# Mutating a nanobody against ribonuclease VapC

The target is the bacterial ribonuclease VapC: MRALLDVNVLIALHDCEHVHHDRAVEWFDANIEQGWASSPLTQNGCLRVMSQAAYSHPQPLAMLVHMLQSSTAAPWHQLWPDDISILDAAHFRHAHIHSPRQLTDLYLLGLAVQHQGCLVSFDQRMPLSAVHGAEPAHMVIL

The starting nanobody, numbered sequentially rather than by an antibody scheme: QVQLQESGGGLVQAGGSLRLSCAASGSISSSDPFGWYRQAPGKQREFVAISMFFFTAKAGSVKGRFTISRDNAKNTVYLQMNSLEPEDTAVYYCNVFVWGPQYWGQGTQVTVSA

Predicted structure:
């Protein structure tokens, strides 16, 4: 399955001092031939978080843009457009969403299900039942 | 704008080693993916190894046998190939991905005899 990396996994890959950098790199190396994906949402989120002064290792935005351009230029990367809506009851069971903090990852899981791929995340507390058609295989916890 | 020059190919016996080099002329960044692909006769070009800003990656078929390294001061990437097998026989191409275009070398032949 092609793997959509959530924002935090994408950050961990692009920051060599990140506490989870080695875990993200190890997974990426083992799975690179299956392909990975990003969406406009994950790209924007990665750039926004890493460029903030409050981030532990902030970097100039121009440098971050270049780094992400480079990592997404390789042929095993695929851009997945943000073409579903968290508002769509055909994709999501809103009553099963228990925290605002889950919204982005649940959206990304729905996007991964649509593309018959998986979501890669560090967060284990995501309710699969909130996303129609989501199965354990659609979720990879690092 | 980027030109790539491979070297180091040749004939080697199974179990032997070769070191490939690829020098880039022109402007590339240390973060640009810079690496190696190969194409055996009658087959599609396949990924071998790549060096990126934060990490290197290798195809599963060459893990433990091939090592990629990069000298950013010389704009050069290296492929150390150990424990070579006849199945490694191919033309080896170096490649760099720059936002927008990608660039390819002319290729260097590697032949592994049984």
């Amino acid at each position: 399955m092609r793997a959509l990396l959530d924002v935090n996994v994408l950050i961990a890959l692009h920051d060599c001092e990140h506490v989870h950098h080695d875990r993200a790199v190890e997974w990426f190396d083992a799975n690179i031939e299956q392909g990975w994906a990003s969406s406009p949402l994950t790209q924007n989120g990665c750039l926004r978080v890493m460029s903030q002064a409050a981030y532990s290792h902030p970097q100039p935005l121009a440098m971050l843009v270049h780094m992400l351009q480079s990592s997404t230029a390789a042929p095993w990367h695929q851009l997945w457009p943000d073409d579903i809506s968290i508002l769509d009851a055909a994709h999501f069971r809103h009553a099963h969403i228990h925290s605002p903090r889950q919204l982005t990852d649940l959206y990304l899981l729905g996007l991964a299900v649509q593309h018959q791929g998986c979501l890669v995340s560090f967060d284990q507390r995501m309710p699969l039942s909130a996303v129609h058609g989501a199965e354990p295989a659609h979720m990879v916890i690092l | 704008q980027v030109q790539l020059q491979e070297s180091g190919g040749g004939l080697v016996q199974a179990g032997g080693s070769l070191r490939l080099s690829c020098a880039a002329s022109g402007s590339i960044s240390s973060s640009d993916p810079f690496g190696w692909y190969r194409q055996a006769p009658g087959k599609q070009r396949e990924f071998v190894a790549i060096s990126m800003f934060f990490f290197t990656a290798k195809a599963g078929s060459v893990k433990g046998r091939f090592t990629i390294s990069r000298d950013n001061a010389k704009n050069t990437v290296y492929l150390q190939m150990n424990s070579l097998e006849p199945e490694d026989t191919a033309v080896y191409y170096c490649n760099v991905f720059v936002w927008g275009p990608q660039y390819w070398g002319q290729g260097t032949q590697v032949t592994v005899s049984a």

Nothing here is measured in a laboratory; every structure and every effect on binding is a computed prediction.

1. Would you expect S29L/S31F/W99P to improve, impair or maintain binding? It is predicted to improve it, and this mutant becomes the parent sequence. In the nanobody's CDR1, S29 and S31 give up hydrogen bonds to the target's H66, and S31 also loses one to S70. In exchange, L29 rests against H66 and F31 covers M63, H66 and M67 on a target helix. In CDR3, P99 keeps the tryptophan's contact with target Q69 and adds H66. A methionine-rich surface plausibly suits phenylalanine better than serine, though the three mutations share the credit.

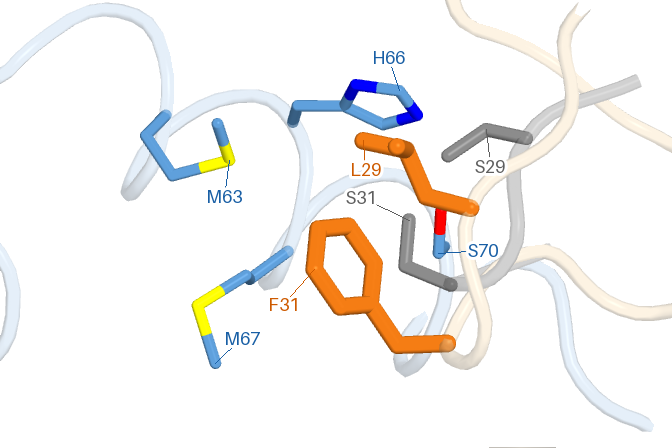
S31F and S29L beside target M63, H66, M67 and S70, with old side chains in gray, new ones in orange and target residues in blue. In every panel, a dashed line is a polar contact in that particular model; the text goes by what most predictions agree on, which may be fewer bonds.

2. What is your verdict on D32V/A57I/V98T: tighter, looser or the same binding? Looser, by prediction, so the parent sequence stays. Valine cannot make the hydrogen bonds that CDR1's D32 forms with target H66 and S70, and it only grazes them. In CDR2, position 57 trades target W76 for F28 and I32, while T98 in CDR3 makes no lasting contact. The lost hydrogen bonds are a possible cause, but this mutant cannot establish that.

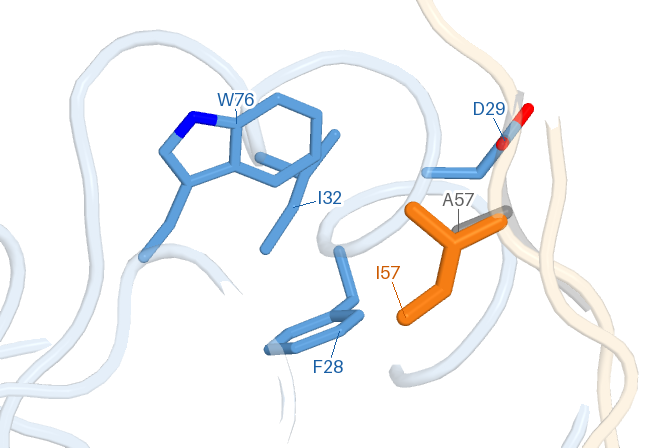
A57I near target F28, D29, I32 and W76, with the old binder laid onto the new pose.

3. Can D32V/F34Y/V98T be regarded as beneficial for engaging the target? No, it is predicted to be about neutral and is not kept. The hydrogen bonds of D32 vanish again, Y34 in CDR1 stays off the target, and T98 just brushes target A73. The pose shifts: the nanobody's F47 gains target E33 and its F54 gains C16 and M67, while its L29 and P99 leave H66. Gains and losses may cancel, so removing D32 need not be costly.

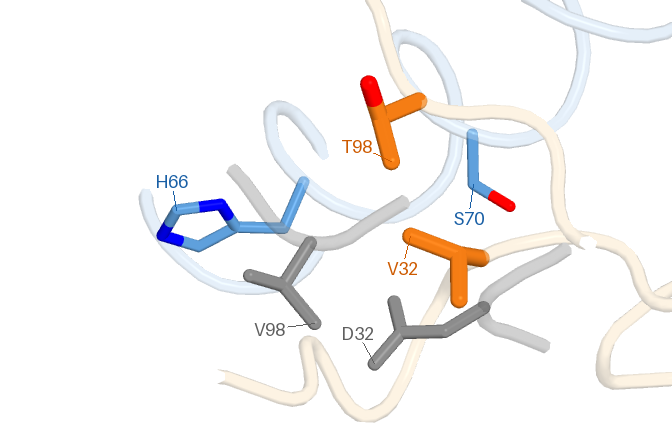
D32V and V98T, with target H66 and S70.

4. Is binding diminished in the P33V/A57I/V98T mutant? No, it is predicted to be enhanced, and this is the new parent sequence. V33 in CDR1 sits against target S70 as the proline did, and T98 only skims that residue. I57 again leaves target W76 for F28 and I32, a hydrophobic patch well suited to a larger aliphatic side chain. Mutant 2 also carries A57I/V98T, so the difference lies in having V33 with D32 instead of P33 with V32.

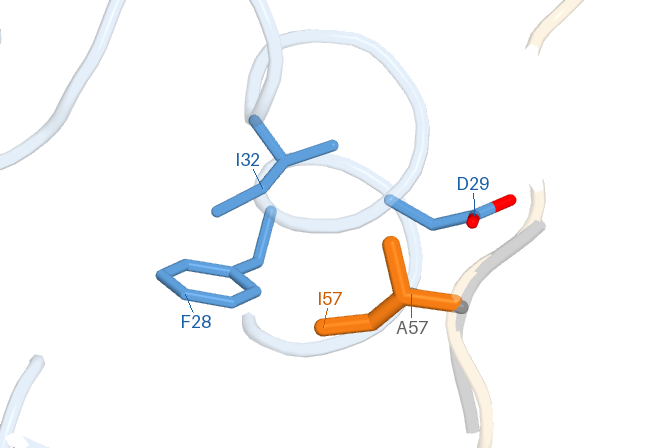
A57I beside target F28, D29 and I32, with the old binder laid onto the new pose.

5. Does S30L/D32V/F34Y improve, impair or maintain binding? It likely improves it, according to the model, and all three CDR1 mutations are carried forward. L30 lightly reaches target M63 and H66, where serine made no steady contact. V32 gives up the aspartate's remaining hydrogen bond, to H66, and Y34 stays off the target. Elsewhere, the nanobody's F47 and M52 gain target E33 and A74, respectively, while its P99 loses H66. D32V has now appeared in a loss, a tie and a gain, so its accompanying mutations seem to matter.

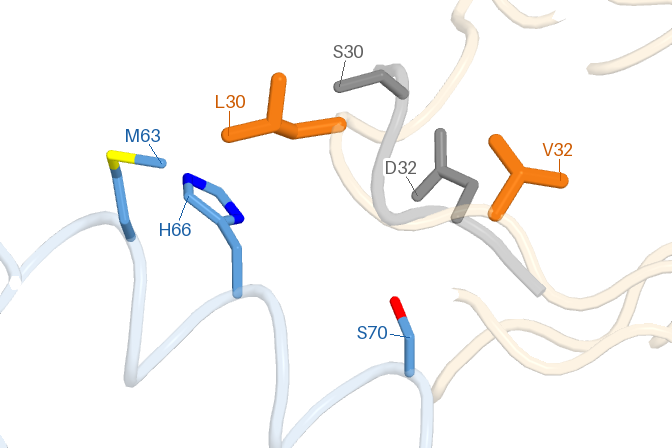
D32V and S30L near target M63, H66 and S70.

6. Is binding tighter, looser or the same with L30S/F31A/F55Y? Much looser, the model predicts, and the parent sequence stands. A31 keeps a backbone hydrogen bond to target S70 but loses the ring's coverage of M63, H66 and M67, and S30 loses the leucine's light touch. In CDR2, Y55 holds target L13 and F28 but not V25. Uncovering the methionines and bringing a hydroxyl to a nonpolar patch could both contribute.

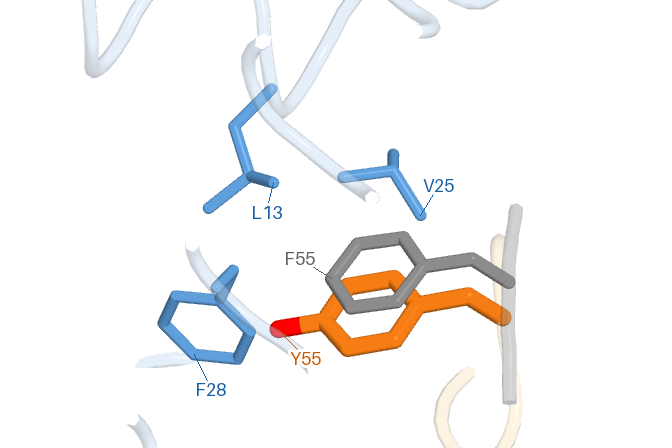
F55Y with target L13, V25 and F28.

7. Can I28L be considered beneficial? Yes, it is predicted to help, and it joins the parent sequence. Neither isoleucine nor leucine at this CDR1 position makes steady contact with the target, so the contacts do not explain the gain. An effect on the loop's shape is one possibility.

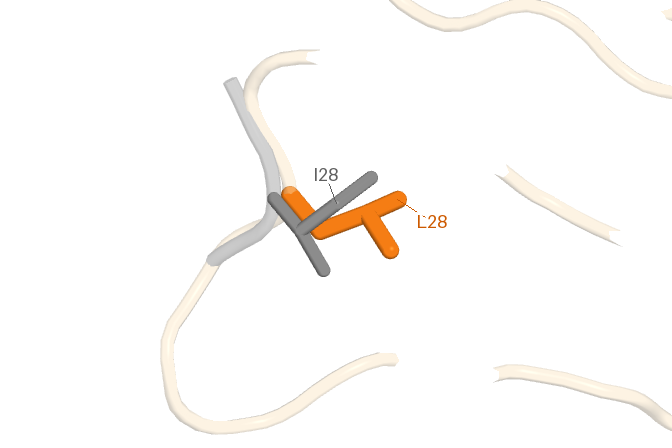
I28L, with no target residue close enough to be drawn.

8. Does I57F/A59G/F97Y diminish binding? Yes, the predicted loss is large, and the mutant is discarded. F57 adds target D29 and W76 to F28 and I32, and Y97 in CDR3 adds A73 to A74 and P75. G59, like the alanine, hardly meets target E33. However, the nanobody's F47, I50 and M52 lose target E33, W76 and A74, respectively. The larger side chains may displace their neighbors, so new contacts at a mutated site need not mean a better interface.

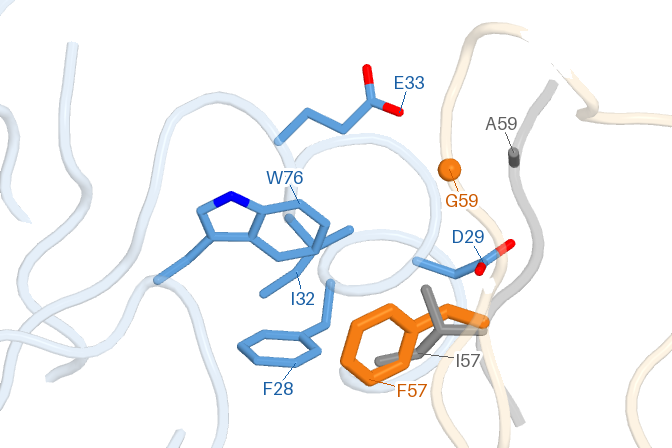
I57F and A59G near target F28, D29, I32, E33 and W76.

9. Would you estimate that T56D improves, impairs or maintains binding? It likely impairs it in the model and is not kept. This CDR2 position makes only glancing contact with target D29 before and after, and the nanobody's F54 loses target C16. Repulsion between the two aspartates is a reasonable inference, although the contact is marginal.

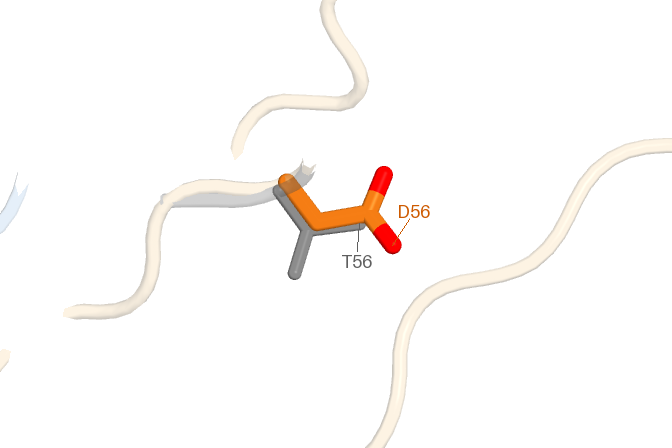
T56D, with no target residue near enough to be drawn.

10. How would you call I50Y/F55I/T98D: tighter, looser or the same? Far looser, by prediction, so nothing changes in the parent sequence. There, I50 in CDR2 lies against target P75 and W76, F55 covers L13, V25 and F28, and T98 brushes A73. The model cannot place the mutant reliably, so its contacts cannot be read. Added bulk at 50, a missing ring at 55 and a charge at 98 are all suspects.

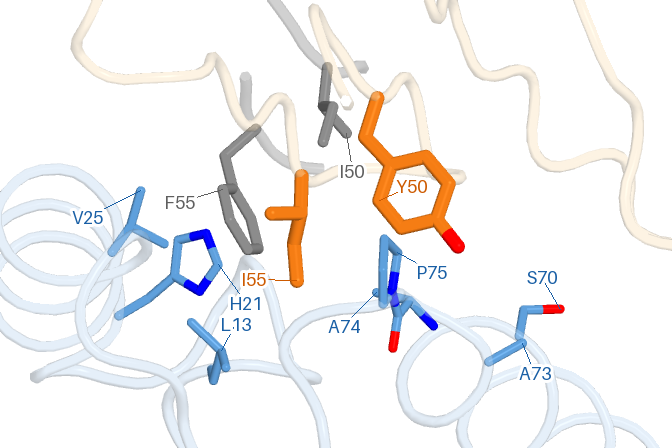
F55I and I50Y, with target L13, H21, V25, S70, A73, A74 and P75.

11. Can F31L/F53Y/T56S be regarded as helpful for engaging the target? No, it is predicted to be strongly detrimental and is set aside. L31 preserves the phenylalanine's contacts, and S56 remains marginal to target D29. In CDR2, Y53 keeps target M67 but exchanges S70 and S71 for M63, and neighboring M52 also loses S71. The hydroxyl may push the ring out of place, although leucine could also fill the site at 31 less well.

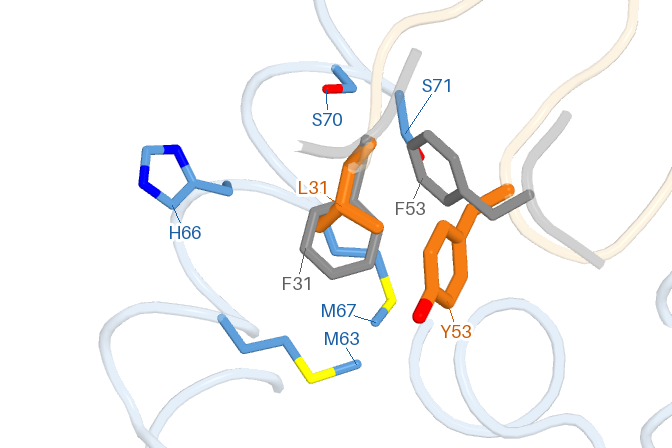
F31L and F53Y beside target M63, H66, M67, S70 and S71.

12. Is binding diminished by T98N? Yes, greatly so in the prediction, and T98 stays. The threonine's faint contact with target A73 disappears, as does the contact between framework F47 and target E33. These changes hardly account for so large a loss. Perhaps a beta-branched residue, like threonine or the original valine, helps hold CDR3 in shape.

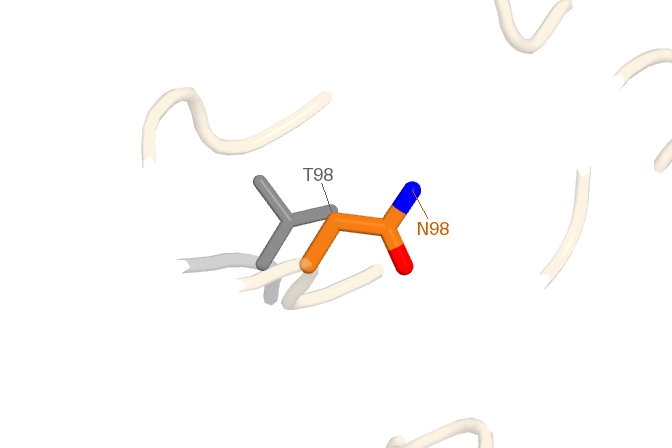
T98N with the old binder laid onto the new pose and no target residue close enough to be drawn.

13. Should L29Q/F53M/T56Y improve, impair or maintain binding? The model expects it to impair binding, and the parent sequence is retained. Q29 and Y56 stay at the fringe, grazing target S70 and D29, respectively, as their predecessors do. M53 keeps target M67 and S71 but loses S70. A flexible methionine may cover this helix less well than a flat ring, though that mutation is not tested alone.

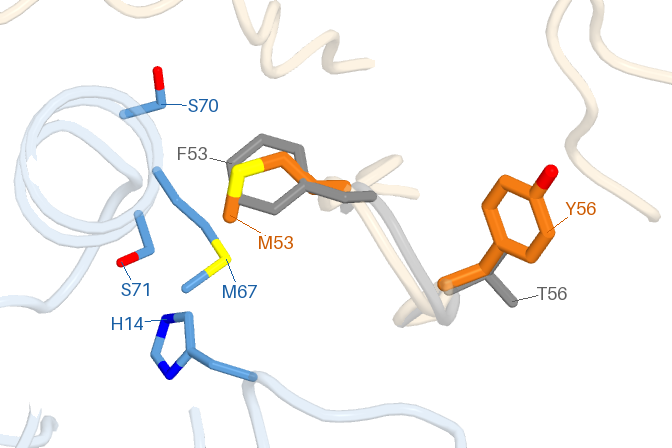
F53M and T56Y, with target H14, M67, S70 and S71.

14. What is the verdict on L29N/F97S/P99N: tighter, looser or the same? Predicted binding is much looser, and the mutant is dropped. N29 remains peripheral, while N99 forms hydrogen bonds with target Q69 and, through backbone, S70. S97 gains target A73 but loses P75, which framework Y37 picks up. The new polar contacts seem unable to repay the loss of an aromatic ring and of proline's rigidity.

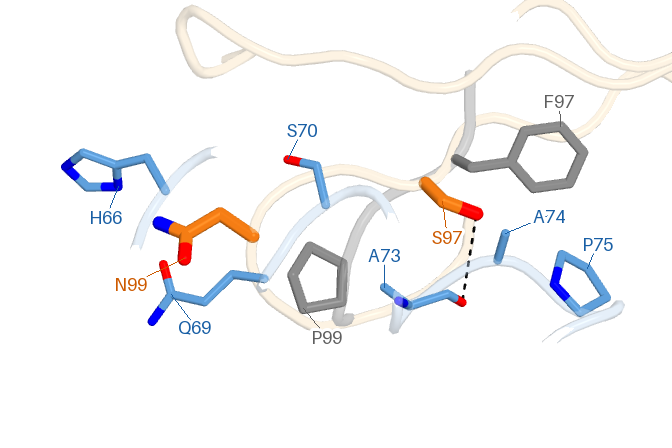
F97S and P99N near target H66, Q69, S70, A73, A74 and P75.

15. Can L29I/F53H/F55Y be called beneficial? No, it is predicted to be severely detrimental and is not adopted. I29 skims target S70 as leucine does, and Y55 this time retains L13, V25 and F28. H53, however, loses steady contact with target M67, S70 and S71, and the nanobody's F47 and F54 lose target E33 and C16. A smaller, more polar ring probably suits position 53 poorly, but F55Y, also present in mutant 6, may share the blame.

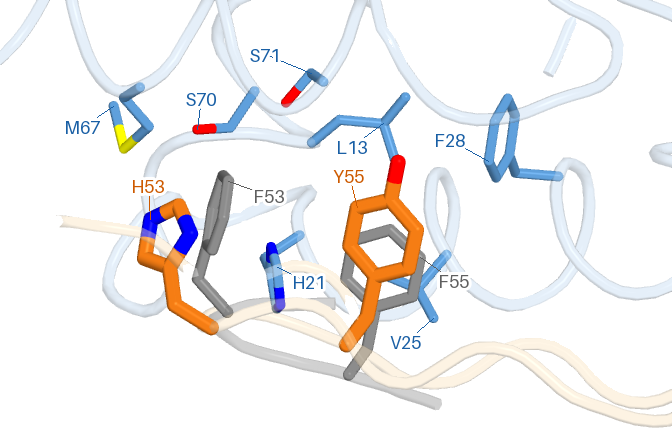
F55Y and F53H, with target L13, H21, V25, F28, M67, S70 and S71.

The best design is mutant 7, predicted to bind far better than the start, with moderate confidence in its interface: QVQLQESGGGLVQAGGSLRLSCAASGSLLLFVVYGWYRQAPGKQREFVAISMFFFTIKAGSVKGRFTISRDNAKNTVYLQMNSLEPEDTAVYYCNVFTPGPQYWGQGTQVTVSA

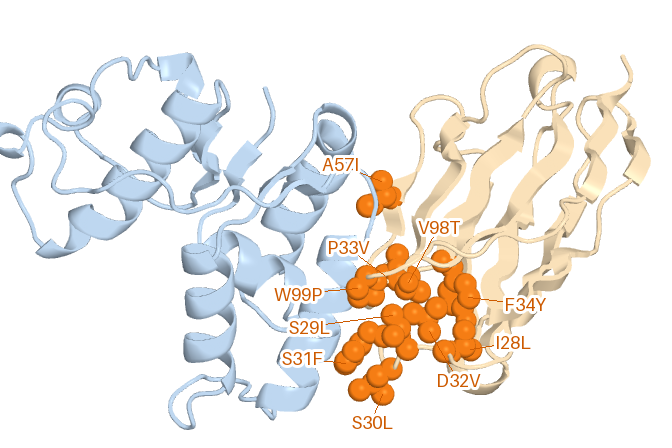
The whole final complex, with the target in pale blue, the nanobody in pale orange and side chains that differ from the start as orange spheres.

The predictions favor a largely hydrophobic nanobody face against VapC. Phenylalanines at 31 and 53 cover the target helix around M67, supported by L30, V33 and P99. The nanobody's F54 meets target H14, C16 and M67, while F55 and the aliphatic I57 cover the patch formed by L13, V25, F28 and I32. Its F47, I50, M52 and F97 line the target loop from A74 to W76. The polar links are a backbone hydrogen bond from F31 to target S70, another from K58 to target D29, and a salt bridge between framework K63 and that same aspartate.

Single mutations favor leucine over isoleucine at 28, and argue against aspartate at 56 and asparagine at 98. Combined mutations suggest, less directly, avoiding replacements for the phenylalanines at 31, 53, 55 and 97, even tyrosine where it is tried, and avoiding extra bulk at 50 or 57. Overall, the predictions favor well-fitted nonpolar side chains over added hydrogen bonds.